Designing an antibody against a Thermotogales DUF4911 protein

This site poses a problem of mixed chemistry. It is largely helical, and its hydrophobic side chains lie among acidic and polar ones. A binder must cover the hydrophobic surface without burying charges or hydrogen-bonding groups that are then left with no partner.

The target is a DUF4911 domain-containing protein from Thermotogales, possibly just one domain of it: MEYDIYVKMAREDVHTLGYIVEAEDNLVNIRKYENGLLRILTTEGLKDEVLDFLNELKNFIPLEVVDVRVNNGDI

The starting binder is an antibody Fv: VH: QVQLVESGGNVVQPGRSLRLSCTASGFRASNQVLHWVRQAPDKGLEWVAIILGENSISFYADSVKGRFTISRDNSKDTLYLQMNSLRAEDTAVYYCAKELDGGFFSLYLSVWGQGTTVTVSS VL: DIQMTQSPSTLSASVGDRVTITCRASQSVSSYLAWYQQKPGKAPKLLIYKASNLESGVPSRFSGSGSGTEFTLTISGLQPDDFATYYCQQTNSGLTFGQGTKVEIK

The two are predicted to dock like this:
Amino acid sequence: MEYDIYVKMAREDVHTLGYIVEAEDNLVNIRKYENGLLRILTTEGLKDEVLDFLNELKNFIPLEVVDVRVNNGDI
Amino acid sequence: QVQLVESGGNVVQPGRSLRLSCTASGFRASNQVLHWVRQAPDKGLEWVAIILGENSISFYADSVKGRFTISRDNSKDTLYLQMNSLRAEDTAVYYCAKELDGGFFSLYLSVWGQGTTVTVSS
Amino acid sequence: DIQMTQSPSTLSASVGDRVTITCRASQSVSSYLAWYQQKPGKAPKLLIYKASNLESGVPSRFSGSGSGTEFTLTISGLQPDDFATYYCQQTNSGLTFGQGTKVEIK
Repeated sequence: MEYDIYVKMAREDVHTLGYIVEAEDNLVNIRKYENGLLRILTTEGLKDEVLDFLNELKNFIPLEVVDVRVNNGDI
Repeated sequence: QVQLVESGGNVVQPGRSLRLSCTASGFRASNQVLHWVRQAPDKGLEWVAIILGENSISFYADSVKGRFTISRDNSKDTLYLQMNSLRAEDTAVYYCAKELDGGFFSLYLSVWGQGTTVTVSS
Repeated sequence: DIQMTQSPSTLSASVGDRVTITCRASQSVSSYLAWYQQKPGKAPKLLIYKASNLESGVPSRFSGSGSGTEFTLTISGLQPDDFATYYCQQTNSGLTFGQGTKVEIK
């Protein structure tokens, strides 16, 4: 089962997130950024780890997790 | 056998600069999330700076932003803290620290050096 | 910034006692809290991470609990090695430490 995590953040900070994610074994799957909202795809097994990562990252980068929902086949 | 060893602490006057070093052994520093944390002589602990990623992305506490720079030399497994415009309130023992292993970065500090003392006084 | 307040500031106890140290946050930190032990002249040592997880090599007499704004570190059956200062740290917003609790011999 896959999940979408929606994160409100500025576009310039998405670039910083991308560099951080590469350094962390690339386990965060960034899918789309549109209108200030980043969509991250994850699995049920990694969902909580990704949410912990985002919570800790917000100490350094302005971001807000605004929704977590089951992915029904969106790429 | 994982170790961190700080050096470079000294007594300096306000407004001067100092560079601290932290050498890693028993692991490669290049892939690790590393921190500086300080402790004033009779006070608690204060987080100072973090460096992460192979691009050496860094963040700072507001109290040192613009004055301190964290960096590393991966060929030497050495972390640095460049401290400019030092103030009396920067007087502390400075520790380098490594995050707890496992998964994404965690902000829990599992390995600490012994500390190096910086005293800023007239 | 989230303020972390520990109580008590100093605690006198005997070997074998059950010791409880409290850490209060000025606003919720969820479960993003750690406990550290520090002995004089030494660096802090991680005991507990994410409120209740015991770090490897830490004796099972140490336990952590709580969430939100109130957290406790408990030492069941205090040993001579446990006389030290204990710090909590939140990592939810601003990476702030408590002021410390010193556990002394009675």

All structures and outcomes here come from computer prediction, not from experiment. Binder residues are marked HC (heavy chain) or LC (light chain), and unmarked residues belong to the target. Numbering runs sequentially along each chain and follows no antibody scheme. Each mutant is made from and compared with the baseline, the best design so far.

1. The mutant with HC L52V and HC F59N, both in CDR-H2, ranks far worse than the starting design. In the baseline, HC Leu52 rests against target Ile20, and HC Phe59 against Phe60 and Ile61. The mutant cannot be placed on the target with confidence, so its contacts are unknown. Shortening one hydrophobic side chain and making the other polar probably leaves this patch poorly covered, though the two effects cannot be separated. Neither edit is kept.

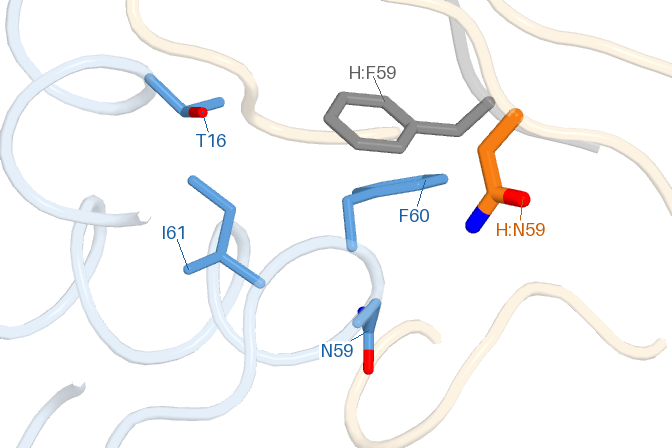
HC F59N beside target Thr16, Asn59, Phe60 and Ile61, with the old side chain in gray, the new one in orange and target residues in blue. Here and below, any dashes link polar atoms that lie close in one sampled model; the text follows the consensus of the predictions, so the two can differ.

2. Combining HC N55D in CDR-H2 with LC L95Q in CDR-L3 gives a mutant that scores below the baseline. HC Asp55 still lies against Tyr19, as the asparagine does, but brings a negative charge close to Glu22. LC Leu95 packs against Asn59 and Phe60, whereas glutamine only grazes Phe60. HC Ile57 also loses contact with Thr16. Charge repulsion and lost packing are both plausible causes, and both edits are dropped.

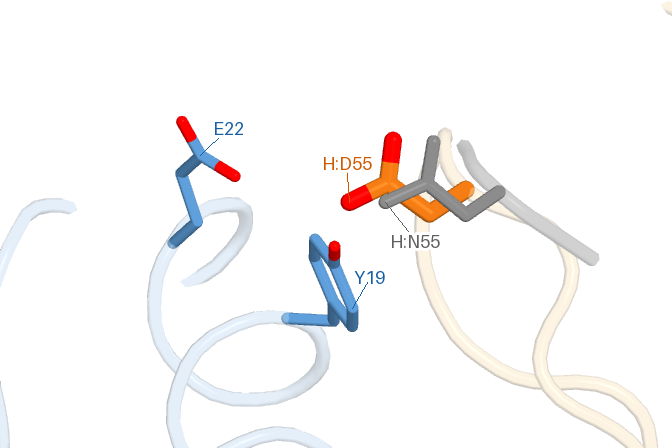
HC N55D with target Tyr19 and Glu22.

3. With HC A29L in CDR-H1 and HC I57V in CDR-H2, the ranking is about unchanged. HC position 29 makes no lasting contact with the target as either residue. HC Ile57 touches Thr16 and Tyr19, while the shorter valine touches Tyr19 and Ile20. One hydrophobic contact seems to stand in for another, and the baseline remains as it is.

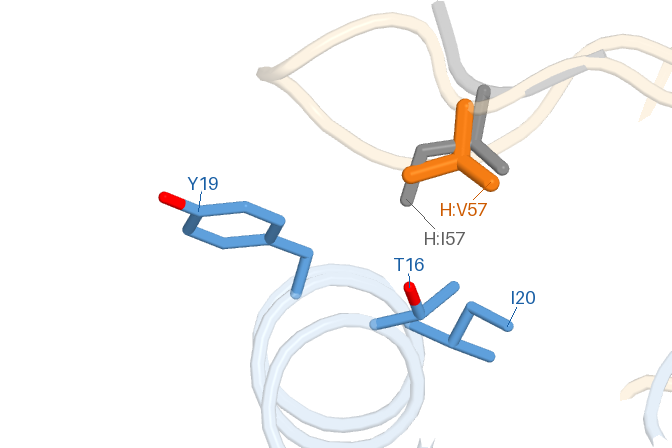
HC I57V with target Thr16, Tyr19 and Ile20.

4. The pair HC N55R in CDR-H2 and LC S93N in CDR-L3 is predicted to bind better. HC Arg55 keeps the contact with Tyr19 and adds a salt bridge to Glu22. LC position 93 makes a backbone hydrogen bond to Asn59 before and after. Elsewhere, HC Glu54 comes close to the like charge of Glu22, and HC Ile57 leaves Thr16. The salt bridge is a tempting explanation, but this pair cannot tell us which edit is responsible. Both enter the baseline.

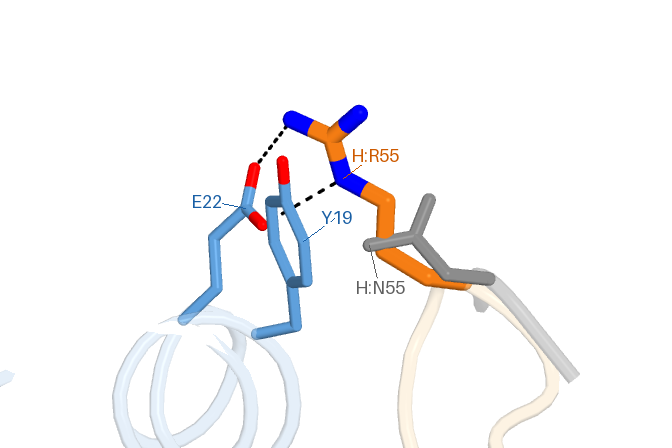
HC N55R with target Tyr19 and Glu22.

5. HC F59R in CDR-H2, together with HC L107I in CDR-H3, scores far below the baseline. HC Phe59 lies among Ile20, Phe60 and Ile61, and HC Leu107 meets Glu56 and Phe60. No reliable binding arrangement emerges for the mutant. A charged arginine is probably a poor fit among three hydrophobic residues, although isoleucine, which branches closer to the backbone than leucine, may also disturb the packing. Both mutants that replace HC Phe59 fare badly, but each carries a second edit. The baseline stands.

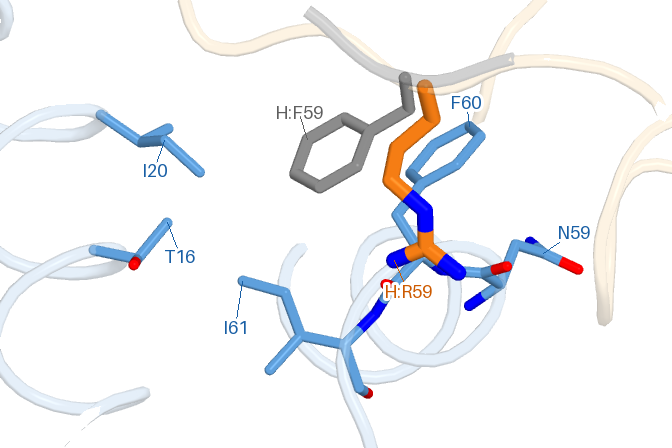
HC F59R, laid onto the earlier design's pose, with target Thr16, Ile20, Asn59, Phe60 and Ile61.

6. On its own, HC R55I ranks level with the baseline. Isoleucine at this CDR-H2 position still covers Tyr19 but cannot form the salt bridge to Glu22. Meanwhile, HC Glu54 no longer sits close to Glu22, HC Ile57 regains Thr16, and LC Lys50 adds packing against Asp52. The salt bridge is therefore dispensable in the model, perhaps because these small changes offset its loss. Arginine stays.

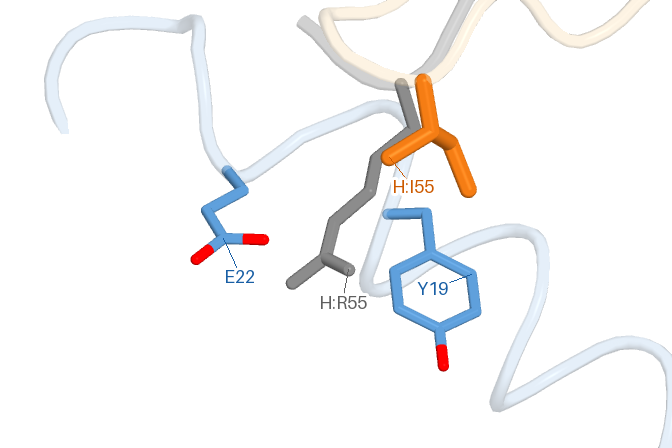
HC R55I with target Tyr19 and Glu22.

7. The CDR-L3 edit LC N92H ranks worse. In the baseline, LC Asn92 hydrogen-bonds to target Asn55 and Lys58, with a further backbone hydrogen bond to Lys58. Histidine still bonds to both residues and leans against Lys58, but the backbone bond disappears, as does the packing of LC Tyr32 against Glu56. The bulkier ring may shift this polar region out of register. Asparagine is retained.

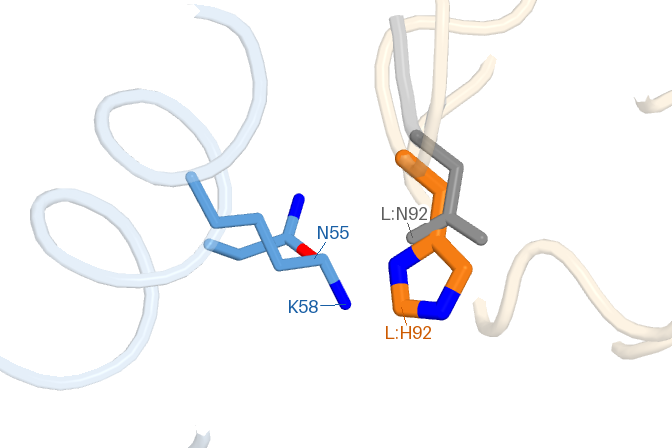
LC N92H with target Asn55 and Lys58.

8. HC S106I, in CDR-H3, scores above the baseline. Serine hardly reaches Glu56, whereas isoleucine packs against Phe53, Glu56 and Leu57. HC positions 106 and 107 also both gain backbone hydrogen bonds to Glu56. The loop's contacts rearrange: HC Phe104 leaves Phe53, HC Phe105 trades Phe53 and Leu57 for Asp52, and HC Glu99 comes near the like charge of Glu24. The gain belongs to this single edit, probably because a hydrophobic side chain seats the loop more snugly against the helix. It joins the baseline.

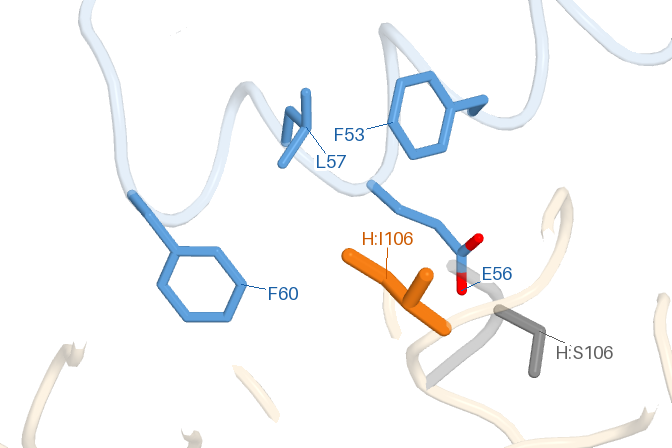
HC S106I with target Phe53, Glu56, Leu57 and Phe60.

9. The mutant carrying HC E54D and HC R55G, neighbors in CDR-H2, is predicted to bind worse. Neither new residue keeps steady contact with the target. That removes the close approach of HC Glu54 to Glu22, but also the salt bridge and the packing against Tyr19. Several contacts shift in CDR-H3, where HC Phe104 exchanges Glu49 for Glu24 and Phe53. Since isoleucine does well enough without the salt bridge, uncovering Tyr19 or loosening the loop with glycine is a likelier cause, though the aspartate may contribute. Both edits are discarded.

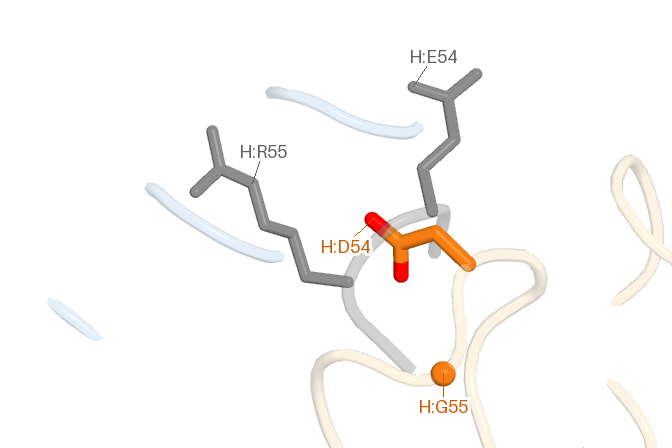
HC R55G and HC E54D, with the old binder laid onto the new pose and no target residue close enough to be drawn.

10. HC R55W in CDR-H2 plus HC F104N in CDR-H3 ranks worse than the baseline. Tryptophan preserves the contact with Tyr19 and replaces the salt bridge with a hydrogen bond to Glu22. The larger change is at HC position 104, where phenylalanine packs against Leu27, Leu46 and Glu49, but asparagine merely brushes Glu24 and Phe53. HC Phe105 and LC Lys50 also lose their packing against Asp52. Vacating the leucine patch probably costs the most, although the tryptophan is not tested separately. Neither edit goes forward.

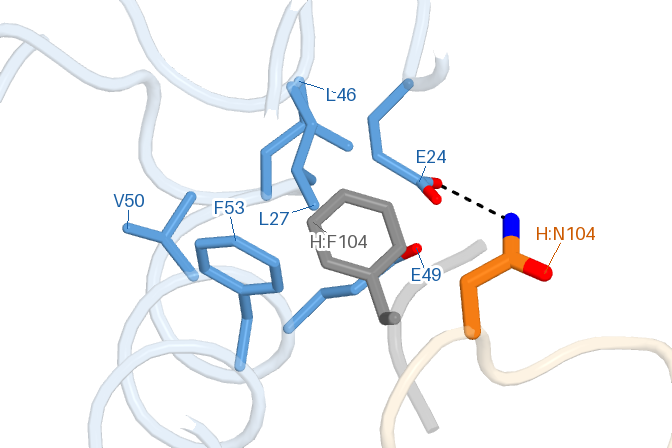
HC F104N with target Glu24, Leu27, Leu46, Glu49, Val50 and Phe53.

11. Pairing HC E54I in CDR-H2 with LC G94T in CDR-L3 yields a mutant that scores far below the baseline. HC Ile54 replaces a like-charge encounter with packing against Glu22 and Ala23, and LC Thr94 keeps glycine's backbone hydrogen bond to Asn59. These contacts do not explain the drop. One possibility is that CDR-L3 needs a backbone shape that glycine adopts easily and threonine does not. The baseline is unchanged.

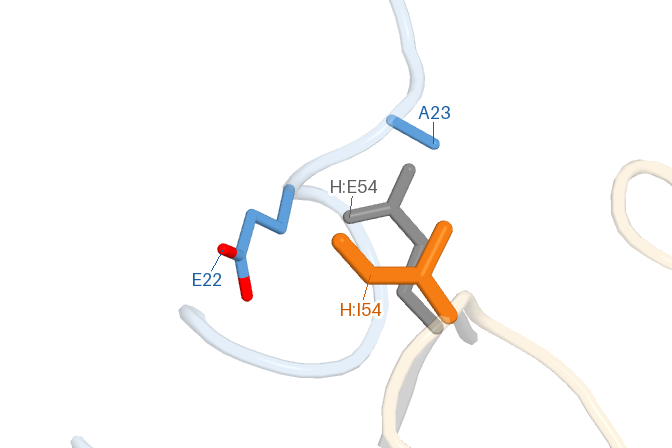
HC E54I with target Glu22 and Ala23.

12. LC Y32H, in CDR-L1, is predicted to bind far worse. Tyrosine hydrogen-bonds to Asp52 and packs against Asp52 and Asn55. The shorter histidine loses those interactions and hydrogen-bonds to Asn55 and Glu56 instead. The heavy chain shifts too: HC Phe105 leaves Asp52, and HC Phe104 moves from Glu49 toward Ile20 and Glu24. Tyrosine's ring and hydroxyl appear to anchor the binder at Asp52 in a way that other hydrogen bonds do not replace, and it stays.

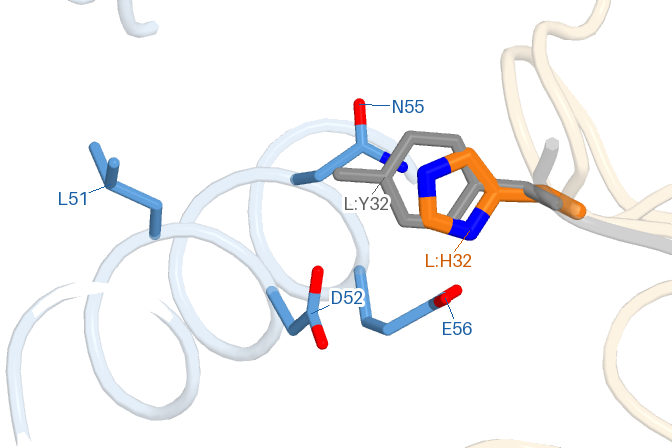
LC Y32H with target Leu51, Asp52, Asn55 and Glu56.

13. With HC G103F and HC F105Y, both in CDR-H3, the mutant ranks better. HC Gly103 only skims Glu24, Leu27 and Phe53, whereas phenylalanine packs against all three and against Val21 and Val28. HC Phe105 lies against Asp52 and Glu56, while tyrosine lies against Glu49 and Asp52 and hydrogen-bonds to Asp52. HC Phe104 also regains Phe53, and HC Glu99 is no longer close to Glu24. Filling a hydrophobic hollow and giving a carboxylate a donor could each help, so the credit goes to the pair. Both become part of the baseline.

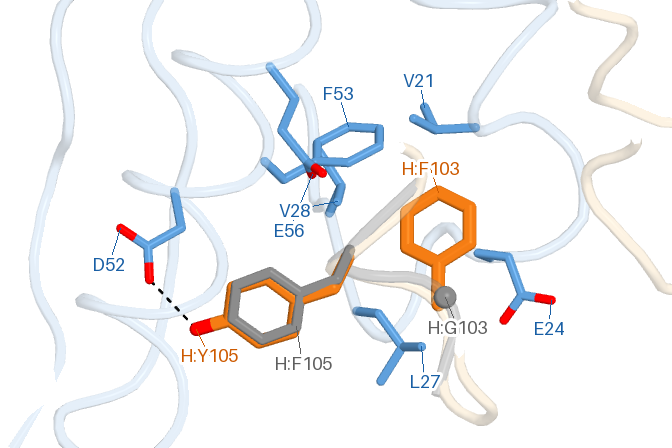
HC G103F and HC F105Y with target Val21, Glu24, Leu27, Val28, Asp52, Phe53 and Glu56.

14. The single edit LC L95Y in CDR-L3 scores far below the baseline. Leucine fits against Asn59 and Phe60, but with tyrosine the model finds no dependable placement for the binder. The larger ring with its polar tip may not fit the space. Together with the earlier glutamine mutant, this suggests a need for a hydrophobic side chain of moderate size. Leucine is kept.

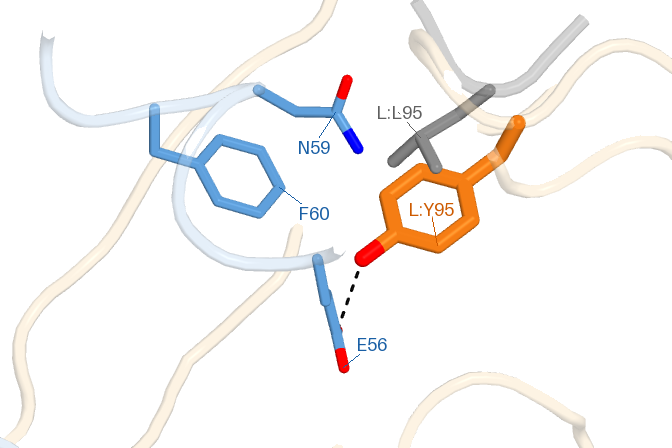
LC L95Y with target Glu56, Asn59 and Phe60.

15. HC I106R in CDR-H3, combined with LC G94S in CDR-L3, ranks far worse. Arginine forms salt bridges with Glu49 and Asp52, but gives up isoleucine's packing against Phe53 and Glu56 and the backbone hydrogen bond to Glu56. HC Phe103 loses Val21, Glu24 and Phe53, and HC Tyr105 moves toward Ile20 and Phe53. LC Ser94 keeps the backbone bond to Asn59. The new salt bridges seem to come at the price of a well-seated CDR-H3. However, both mutants that replace LC Gly94 drop sharply, so serine may share the blame. Neither edit is adopted.

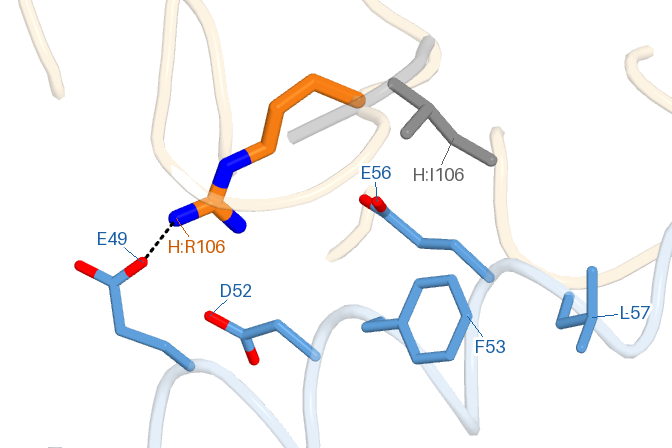
HC I106R with target Glu49, Asp52, Phe53, Glu56 and Leu57.

The best design overall is mutant 13, which carries HC N55R, HC G103F, HC F105Y, HC S106I and LC S93N. It ranks far better than the starting design, and its interface is predicted with confidence.

Its sequence is: VH: QVQLVESGGNVVQPGRSLRLSCTASGFRASNQVLHWVRQAPDKGLEWVAIILGERSISFYADSVKGRFTISRDNSKDTLYLQMNSLRAEDTAVYYCAKELDGFFYILYLSVWGQGTTVTVSS VL: DIQMTQSPSTLSASVGDRVTITCRASQSVSSYLAWYQQKPGKAPKLLIYKASNLESGVPSRFSGSGSGTEFTLTISGLQPDDFATYYCQQTNNGLTFGQGTKVEIK

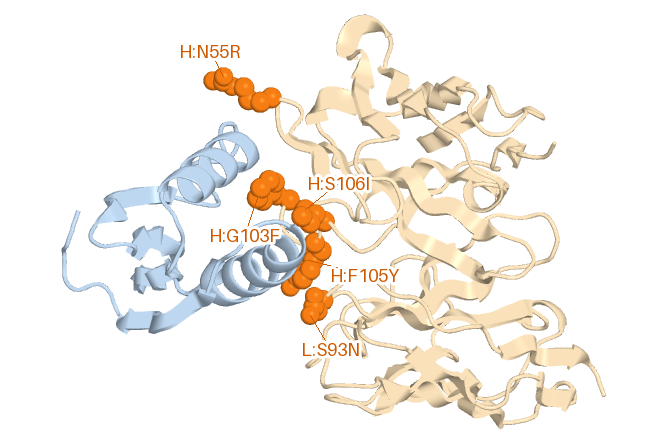
The whole final complex, with the target in pale blue, the binder in pale orange and the side chains that differ from the start as orange spheres.

For this target, the predictions favor hydrophobic cover in two places. Around Leu27 and Phe53, they favor phenylalanines at HC positions 103 and 104 and isoleucine at HC position 106. Around Ile20, Phe60 and Ile61, they favor keeping HC Leu52, HC Phe59, HC Leu107 and LC Leu95, which work alongside HC Trp47 and HC Ile50. HC position 55 does best with a side chain that lies against Tyr19, and either arginine or isoleucine serves.

Among the polar contacts, the favored arrangement surrounds Asp52 with hydrogen bonds from LC Tyr32 and HC Tyr105 and a salt bridge from LC Lys50. It keeps LC Asn92 next to target Asn55, along with the backbone hydrogen bonds from CDR-H3 to Glu56 and from CDR-L3 to Asn59.

The clearest things to avoid, each tested alone, are histidine at LC position 32 or 92 and tyrosine at LC position 95. On the less certain evidence of paired edits, the predictions also disfavor polar or charged residues in the hydrophobic patches, aspartate or glycine at HC position 55, and replacement of LC Gly94. Although the site is rich in acidic residues, the predictions give no reason to trade close packing for more salt bridges.